The target, DNA topoisomerase IV from Myroides, possibly a single domain of it: MKTKLCYLLPCLALFASCYQQERNCANFRTGKFEFVTEIDGVEKKSTFTRTAEYEIEEFEGKIDTSSIRWINDCEFVLQKKHPKNMAEKKAVGIKIITTDGDSCVFEYGLVGDARKERGNLKKIGEL

The starting design, an 88-residue minibinder: QNVGGISVDEVKETLFETEKHMAKNYSTISAIYAKSPVRELSEVLNMKNPTREQIVSKVREVVELLELFDDDDRAFELAQELKKLIGE

A model of the two together, with the target as the first chain:
């Protein structure tokens, strides 16, 4: 293979790698969402109604509202509007890691804390 | 197992009760405040040869977290039990 052709091949791989990293975070900016986890064999489900300015979480009949501030297309911060304790006064950072249609993997944790957890979110409707 | 006067089994039991309490009483997002410290202490407790210092350090992180839930009497009780188990 000629030297010039070998150089072109690495360049194409770099472009493909960058393109493959693109996420469709806009699909998750607003809407209705579901997050399901399992604790000790028991399924736990939260549903979210996300608008441009706030997010409402429903969990087992309880309603919590947070303000939203988007840092960039794929990252936002939640701050509870009516914190009930000192823990709830802390902001939570959310980062969309990958998207696949109406599903995404997100990473979440306290703002300023290096420890993160991951979850799977499903968009279940529009506003 | 006893590590420097700390019963690993008793710490594990209290940590399990902590995890159950948080999962029962808090939504997924609200429970995040506890999730990482609880996981990290569990990892230390399951090491082959944890040191007293490793256990105490992670127990203190869980205690500090539980104390932030200052409207939750059970969280306070669990924090006090953990302190007692490490001699504090």
């Amino acid at each position: 293979m000629k030297t010039k052709l070998c150089y072109l091949l690495p360049c194409l791989a770099l472009f493909a790698s960058c393109y493959q990293q693109e996420r469709n975070c806009a699909n998750f900016r607003t809407g209705k969402f579901e997050f399901v986890t399992e604790i000790d064999g028991v399924e736990k489900k939260s549903t979210f109604t996300r608008t441009a300015e706030y997010e409402i979480e429903e969990f087992e009949g309880k309603i919590d509202t947070s303000s939203i501030r988007w840092i960039n297309d794929c990252e936002f911060v939640l701050q509870k509007k009516h914190p009930k304790n000192m823990a709830e006064k802390k902001a939570v950072g959310i980062k969309i890691i990958t998207t696949d249609g109406d599903s995404c993997v997100f990473e979440y944790g306290l703002v300023g804390d290096a420890r993160k957890e991951r979850g799977n979110l499903k968009k279940i409707g529009e506003l | 197992q006893n590590v420097g006067g700390i019963s690993v089994d008793e710490v594990k039991e209290t940590l399990f009760e902590t995890e159950k309490h948080m999962a029962k009483n808090y939504s997924t997002i609200s429970a995040i405040y506890a999730k990482s410290p609880v996981r990290e202490l569990s990892e230390v407790l399951n090491m082959k040869n944890p040191t007293r210092e490793q256990i105490v350090s992670k127990v203190r992180e869980v205690v500090e977290l539980l104390e932030l839930f200052d409207d939750d009497d059970r969280a306070f009780e669990l924090a006090q039990e953990l302190k007692k188990l490490i001699g504090e």

The site lies across the target's strands, the loops beside them and a short helix. The binder's second helix covers the middle, meeting the nonpolar target residues Phe35, Val92, Tyr108 and Leu110 and the charged Arg115 and Glu117. Its first helix rests by target Ile39 and Asp40, while the end of its third helix and the following loop meet target Asn85, Met86 and Ala87.

All structures and effects described here come from computational prediction, not measurement. Each variant is built on the working design, the best so far, and compared with it.

The binder with Ile29 to Val is predicted to be a hit comparable to the starting design. In the second helix, isoleucine lies against target Phe48 and Glu57. The shorter valine touches target Lys80 instead and hydrogen bonds to Glu57 through its backbone, apparently an even trade. Ile29 stays.

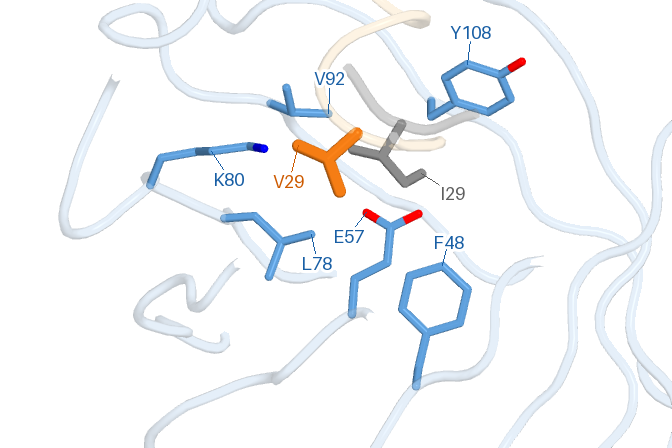
Ile29 to Val, with the old side chain gray, the new one orange, and target residues including Phe48, Glu57 and Lys80 blue. Here and below, any dashes link polar atoms that lie close in one sampled model; the text counts only contacts that most of the models share.

What Ile32 to Leu produces in the model is essentially unaltered binding. Isoleucine reaches from the second helix to target Val92, Tyr108 and Gly109, whereas leucine keeps only Tyr108. A nonpolar side chain of this size may be enough, wherever it branches. The substitution is not kept.

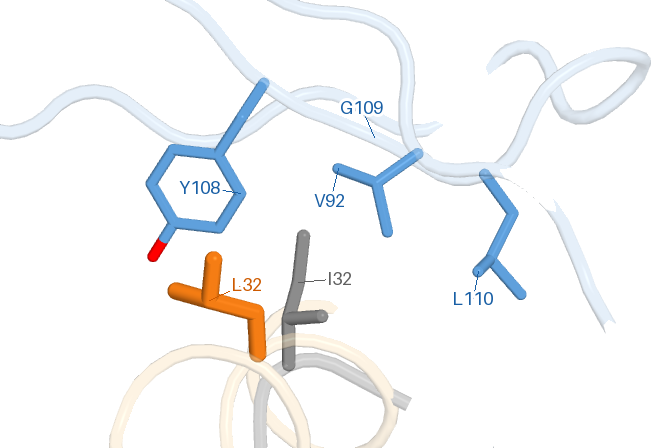
Ile32 to Leu beside target Val92, Tyr108, Gly109 and Leu110.

One would expect the Phe69 to His variant to bind about as tightly as the working design. Phenylalanine, in the loop after the third helix, rests on target Ala87; histidine finds no lasting partner. The binder shifts, losing its contact with target Asp40 but gaining backbone hydrogen bonds to target Lys44, which may compensate. Phe69 remains.

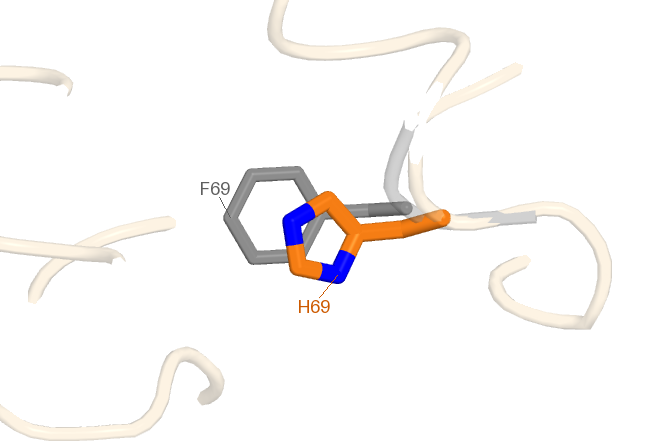
Phe69 to His, with the old binder laid onto the new pose and no target residue near enough to draw.

After Ala23 to Leu, Ile29 to Gln and Pro37 to Asn, the binder is predicted to hold the target far more loosely than the working design does. Leu23, in the first helix, still meets target Ile39, and Asn37, in the second, loses proline's marginal contact with target Arg115. Gln29 leaves target Phe48 and hydrogen bonds to Ser66 and the backbone of Asp64. The pose shifts, so these bonds may come at the expense of the overall fit. No single substitution can be blamed, and none is kept.

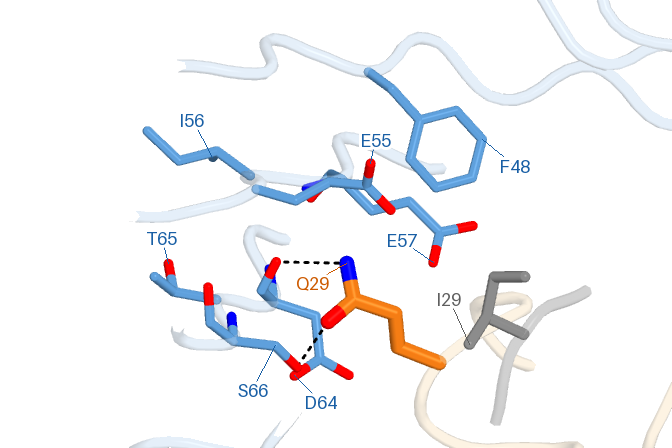
Ile29 to Gln among target Phe48, Glu57, Asp64 and Ser66.

The binder with Tyr26 to Asn, Ser27 to Thr and Asp71 to Ser is a much weaker predicted hit. All three sit in loops. Position 26 only grazes the target either way, Thr27 trades serine's hydrogen bond to target Glu57 for one to Lys80, and Ser71 gives up aspartate's bond to target Asn85. Binder Tyr33 also loses target Lys90 and Val92, suggesting that the disturbance spreads to the centre. The working design stands.

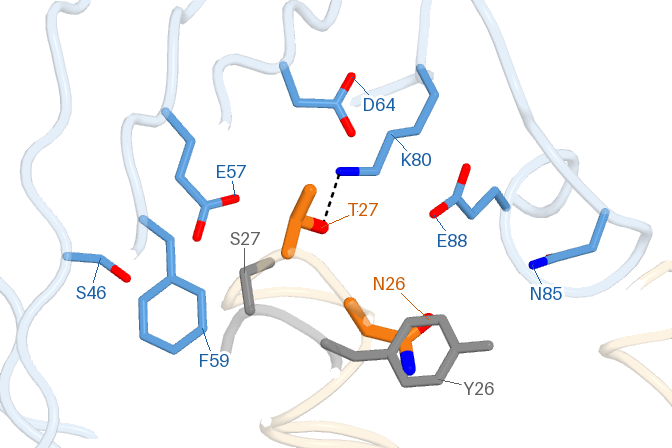
Ser27 to Thr and Tyr26 to Asn near target Glu57, Phe59, Asp64 and Lys80.

Together, Tyr26 to Val, Ser36 to Thr and Asp71 to Phe produce far weaker computed binding. Val26 remains peripheral. In the second helix, Thr36 lacks serine's hydrogen bond to target Glu117, and the nonpolar Phe71 cannot replace aspartate's bond to target Asn85. Either polar loss could contribute, and the variant is set aside.

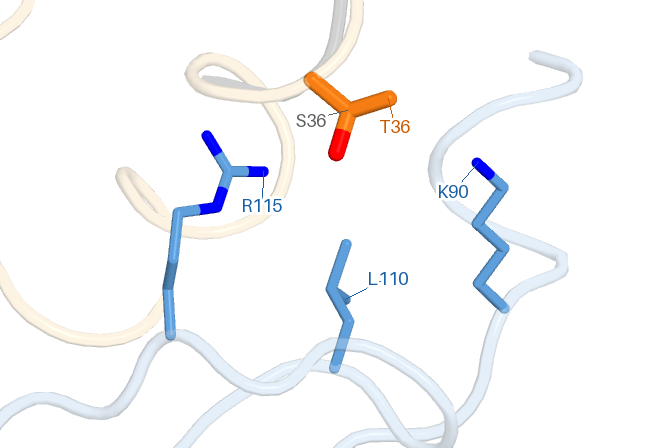
Ser36 to Thr near target Lys90, Leu110 and Arg115, with the old binder laid onto the new pose.

One would expect the Tyr33 to Lys variant to bind more tightly than the working design. Tyrosine, in the second helix, lies among target Ala87, Glu88, Lys90, Val92 and Leu110 and hydrogen bonds to the Lys90 backbone. Lysine keeps the Val92 and Leu110 contacts while bonding to the backbones of Ala87, Glu88 and Lys90. Carbonyl oxygens exposed at the end of a helix suit a positive amino group, which probably explains the gain. Lys33 enters the working design.

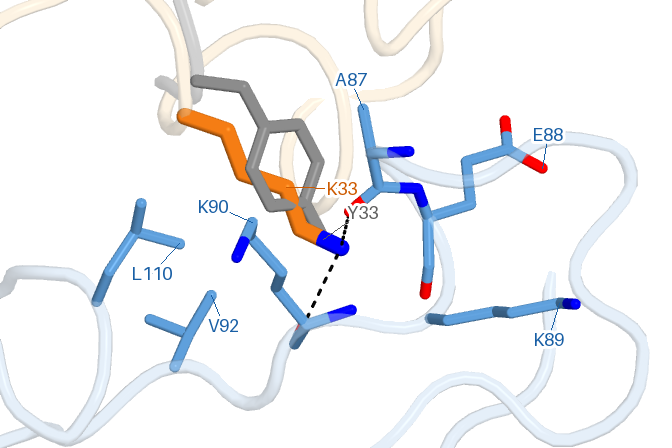
Tyr33 to Lys beside target Ala87, Glu88, Lys90, Val92 and Leu110.

After Ser36 to Thr, Pro37 to Glu and Leu68 to Ile, the modelled hold on the target is far looser. In the working design, Ser36 and Pro37 touch target Arg115, Ser36 bonds to target Glu117, and Leu68, ending the third helix, bonds backbone to backbone with target Met86 and Ala87. The variant cannot be placed reliably, so there are no new contacts to explain the result. It is dropped.

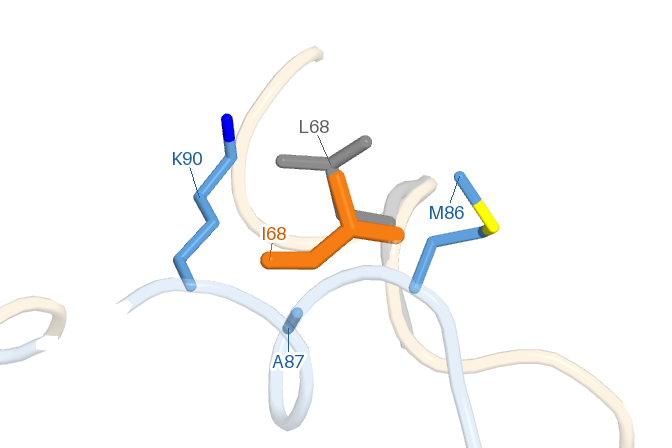
Leu68 to Ile by target Met86, Ala87 and Lys90, with the variant laid onto the earlier design's pose.

The binder with Glu19 to Pro, Ser30 to Arg and Leu68 to Arg is predicted to be a far weaker hit. Pro19 loses contact with target Ile39 and may distort the first helix. Arg30, in the second, exchanges a hydrogen bond to target Glu88 for one to the Lys90 backbone. Arg68 preserves the backbone bonds but brings positive charge close to target Lys90. The pose shifts, any of the three could be responsible, and none goes forward.

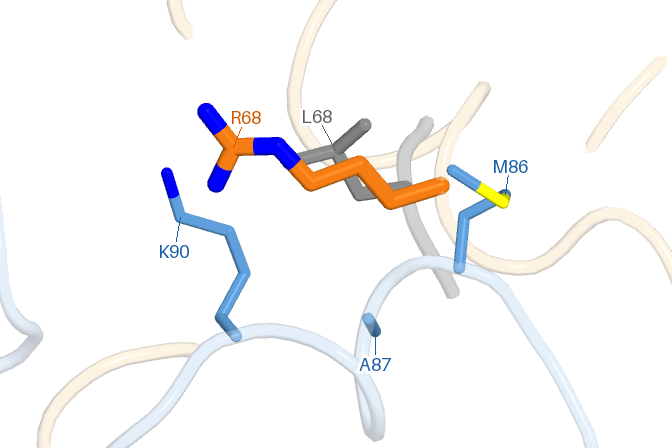
Leu68 to Arg beside target Met86, Ala87 and Lys90.

What Ala23 to Leu, Ile29 to Thr and Leu65 to Ile produce is tighter predicted binding. Leu23 extends alanine's packing from target Ile39 to Lys44. Thr29 gives up the contacts isoleucine now makes with target Leu78 and Val92, but adds a side-chain hydrogen bond to target Glu57. Position 65, in the third helix, has no consistent target contact before or after. The credit cannot be divided, and all three join the working design. Leu23 also appeared in a much weaker variant, so a group's result is no verdict on each member.

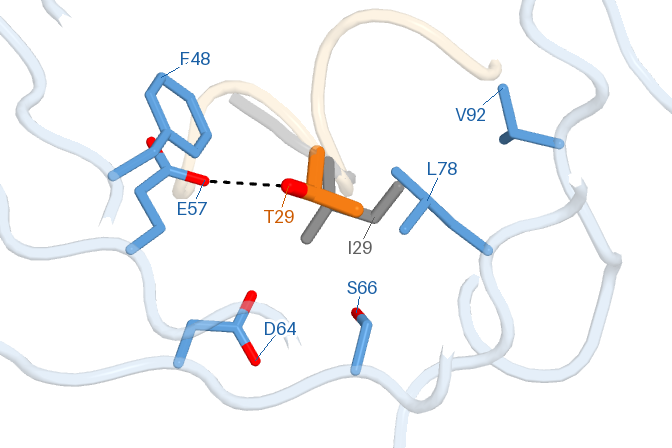
Ile29 to Thr among target Phe48, Glu57, Leu78 and Val92.

The Asp70 to Leu variant would be expected to bind more weakly than this working design. The loop aspartate hydrogen bonds to the backbone of target Met86, which a leucine side chain cannot do. Neighbouring binder Asp71 also loses target Asn85, suggesting that Asp70 helps position the loop. Aspartate is retained.

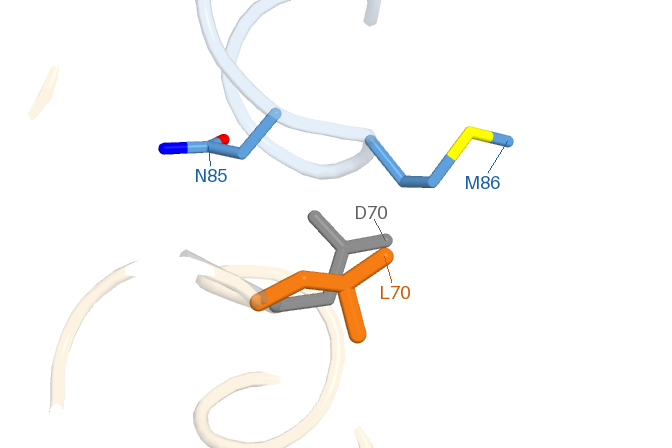
Asp70 to Leu next to target Asn85 and Met86.

After Lys20 to Ile, the binder is predicted to hold on about as tightly as before. Both side chains reach from the first helix to target Ile39, so the charge seems dispensable. Binder Leu23 picks up target Thr37 and Val42 without evident benefit, and Lys20 stays.

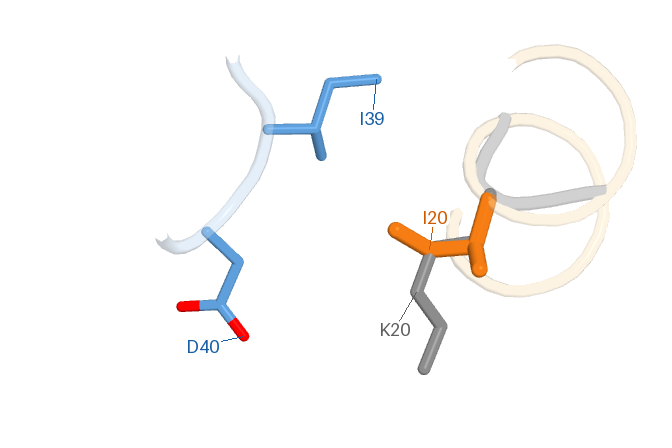
Lys20 to Ile near target Ile39 and Asp40.

The binder with Phe69 to Lys is a far weaker hit in the model. The contact with target Ala87 disappears, and in a shifted pose the new lysine sits near target Lys62, while binder Phe16 and Lys20 lose target Ile39. Histidine gave up Ala87 without penalty, so the positive charge is a likelier cause than the missing contact. Phe69 is kept.

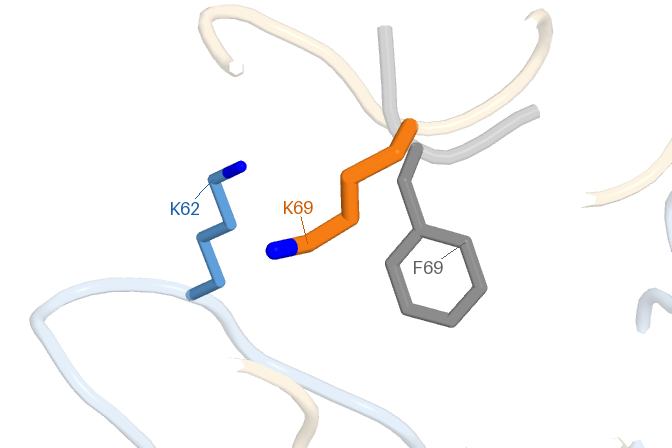
Phe69 to Lys near target Lys62, with the old binder laid onto the new pose.

Thr28 to Met leaves computed binding about the same. At the start of the second helix, threonine touches target Phe35 and Phe48 and hydrogen bonds to Ser46 and Glu57. Methionine retains the backbone bond to Glu57 and spreads over target Phe35, Thr37 and Phe59. The new packing may offset the lost hydroxyl bonds. The working design keeps Thr28.

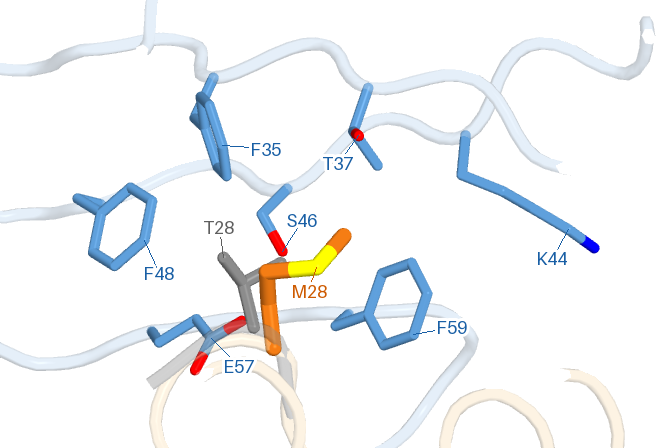
Thr28 to Met among target Phe35, Thr37, Ser46, Glu57 and Phe59.

One would expect the Arg39 to Pro variant to bind much more weakly. Proline still touches target Glu117 but cannot form arginine's salt bridge with it. Lacking an amide hydrogen, it may also distort the second helix, which could explain why binder Phe16 and Leu23 lose contacts farther away. Arg39 stays.

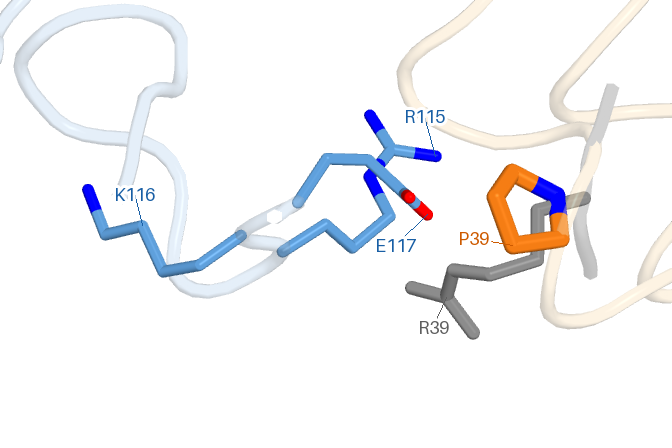
Arg39 to Pro beside target Arg115, Lys116 and Glu117.

After Leu68 to Met, the predicted hold is about as tight as the working design's. Methionine reproduces both the backbone bonds to target Met86 and Ala87 and the packing against them and Lys90. An uncharged side chain of similar bulk seems to serve equally well. Leu68 remains.

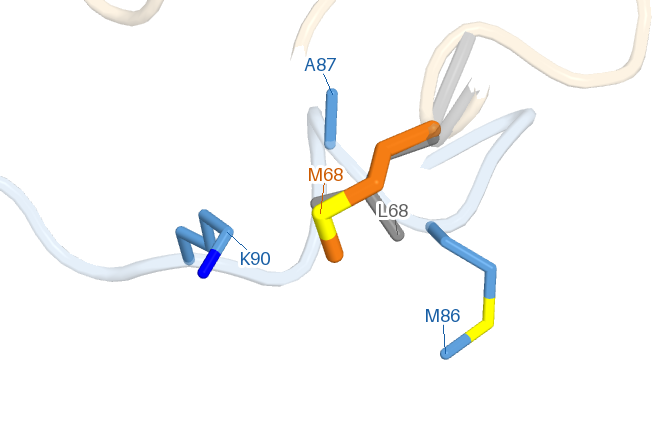
Leu68 to Met against target Met86, Ala87 and Lys90.

The binder with Ser36 to Glu is predicted to be a much weaker hit. Glutamate gains a salt bridge with target Arg115 but loses serine's hydrogen bond to target Glu117, and binder Ile32 parts from target Val92. A longer, negative side chain probably fits poorly so near Glu117, even with a positive partner available. Ser36 is retained.

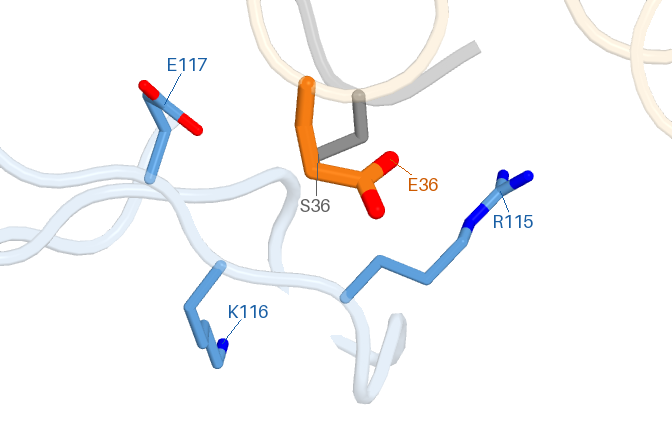
Ser36 to Glu near target Arg115, Lys116 and Glu117.

What Glu19 to Ala produces is tighter modelled binding. Glutamate only brushes target Ile39, whereas alanine settles against Ile39 and Val42. Nearby, binder Leu15 gains contact with target Asp40, and binder Phe16 moves its packing to Val42 and forms a backbone hydrogen bond to Asp40. A small, helix-favoring residue plausibly lets the first helix sit better on this nonpolar patch with its acidic edge. Ala19 is carried forward.

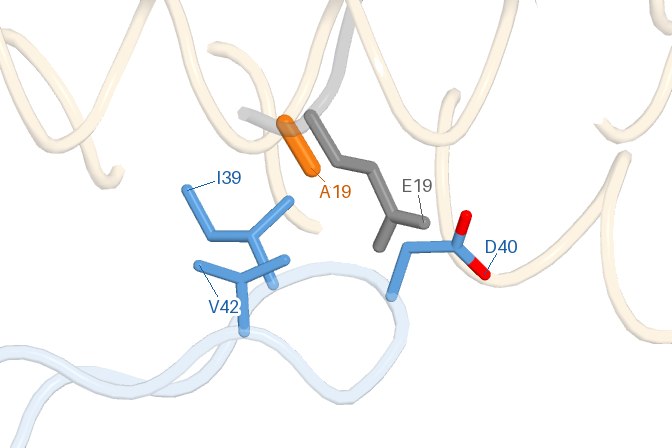
Glu19 to Ala beside target Ile39, Asp40 and Val42.

The best design overall combines Glu19 to Ala, Ala23 to Leu, Ile29 to Thr, Tyr33 to Lys and Leu65 to Ile. It ranks far above the start in predicted binding, and its interface is modelled with confidence.

Its sequence: QNVGGISVDEVKETLFETAKHMLKNYSTTSAIKAKSPVRELSEVLNMKNPTREQIVSKVREVVEILELFDDDDRAFELAQELKKLIGE

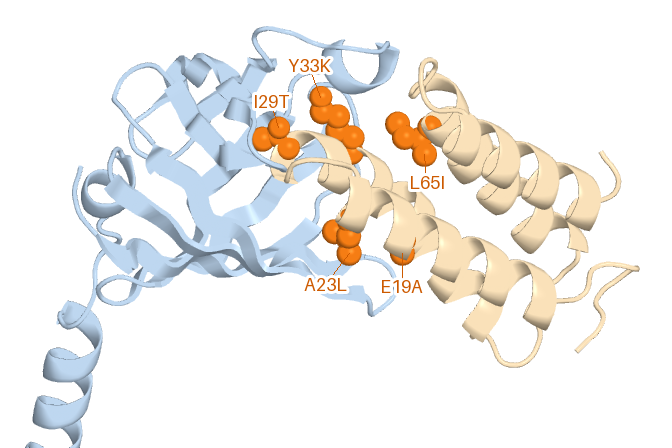
The whole final complex, with the target pale blue, the binder pale orange, and side chains that differ from the start as orange spheres.

Against this target, the predictions favor a binder whose second helix carries the centre of the interface. Lysine at binder position 33 reaches the target backbone at Ala87, Glu88 and Lys90, while a nonpolar residue at 32 covers target Tyr108. Small hydroxyl residues at 27 to 30 bond to the target's polar patch around Glu57 and Lys80, although 28 also accepts methionine and threonine at 29 was never tested alone. Farther along, binder Ser36 and Arg39 engage target Glu117, and binder Glu40 and Glu61 pair with target Arg115.

On the flanks, the predictions favor alanine at binder position 19 and, less certainly, leucine at 23, facing target Ile39 and Val42. Against target Asn85 to Ala87, they favor leucine or methionine at 68 and aspartate at 70 and probably 71. They argue against proline in the contacting helices, glutamate and possibly threonine at 36, a nonpolar replacement for Asp70, and positive charge at 69 and perhaps 68.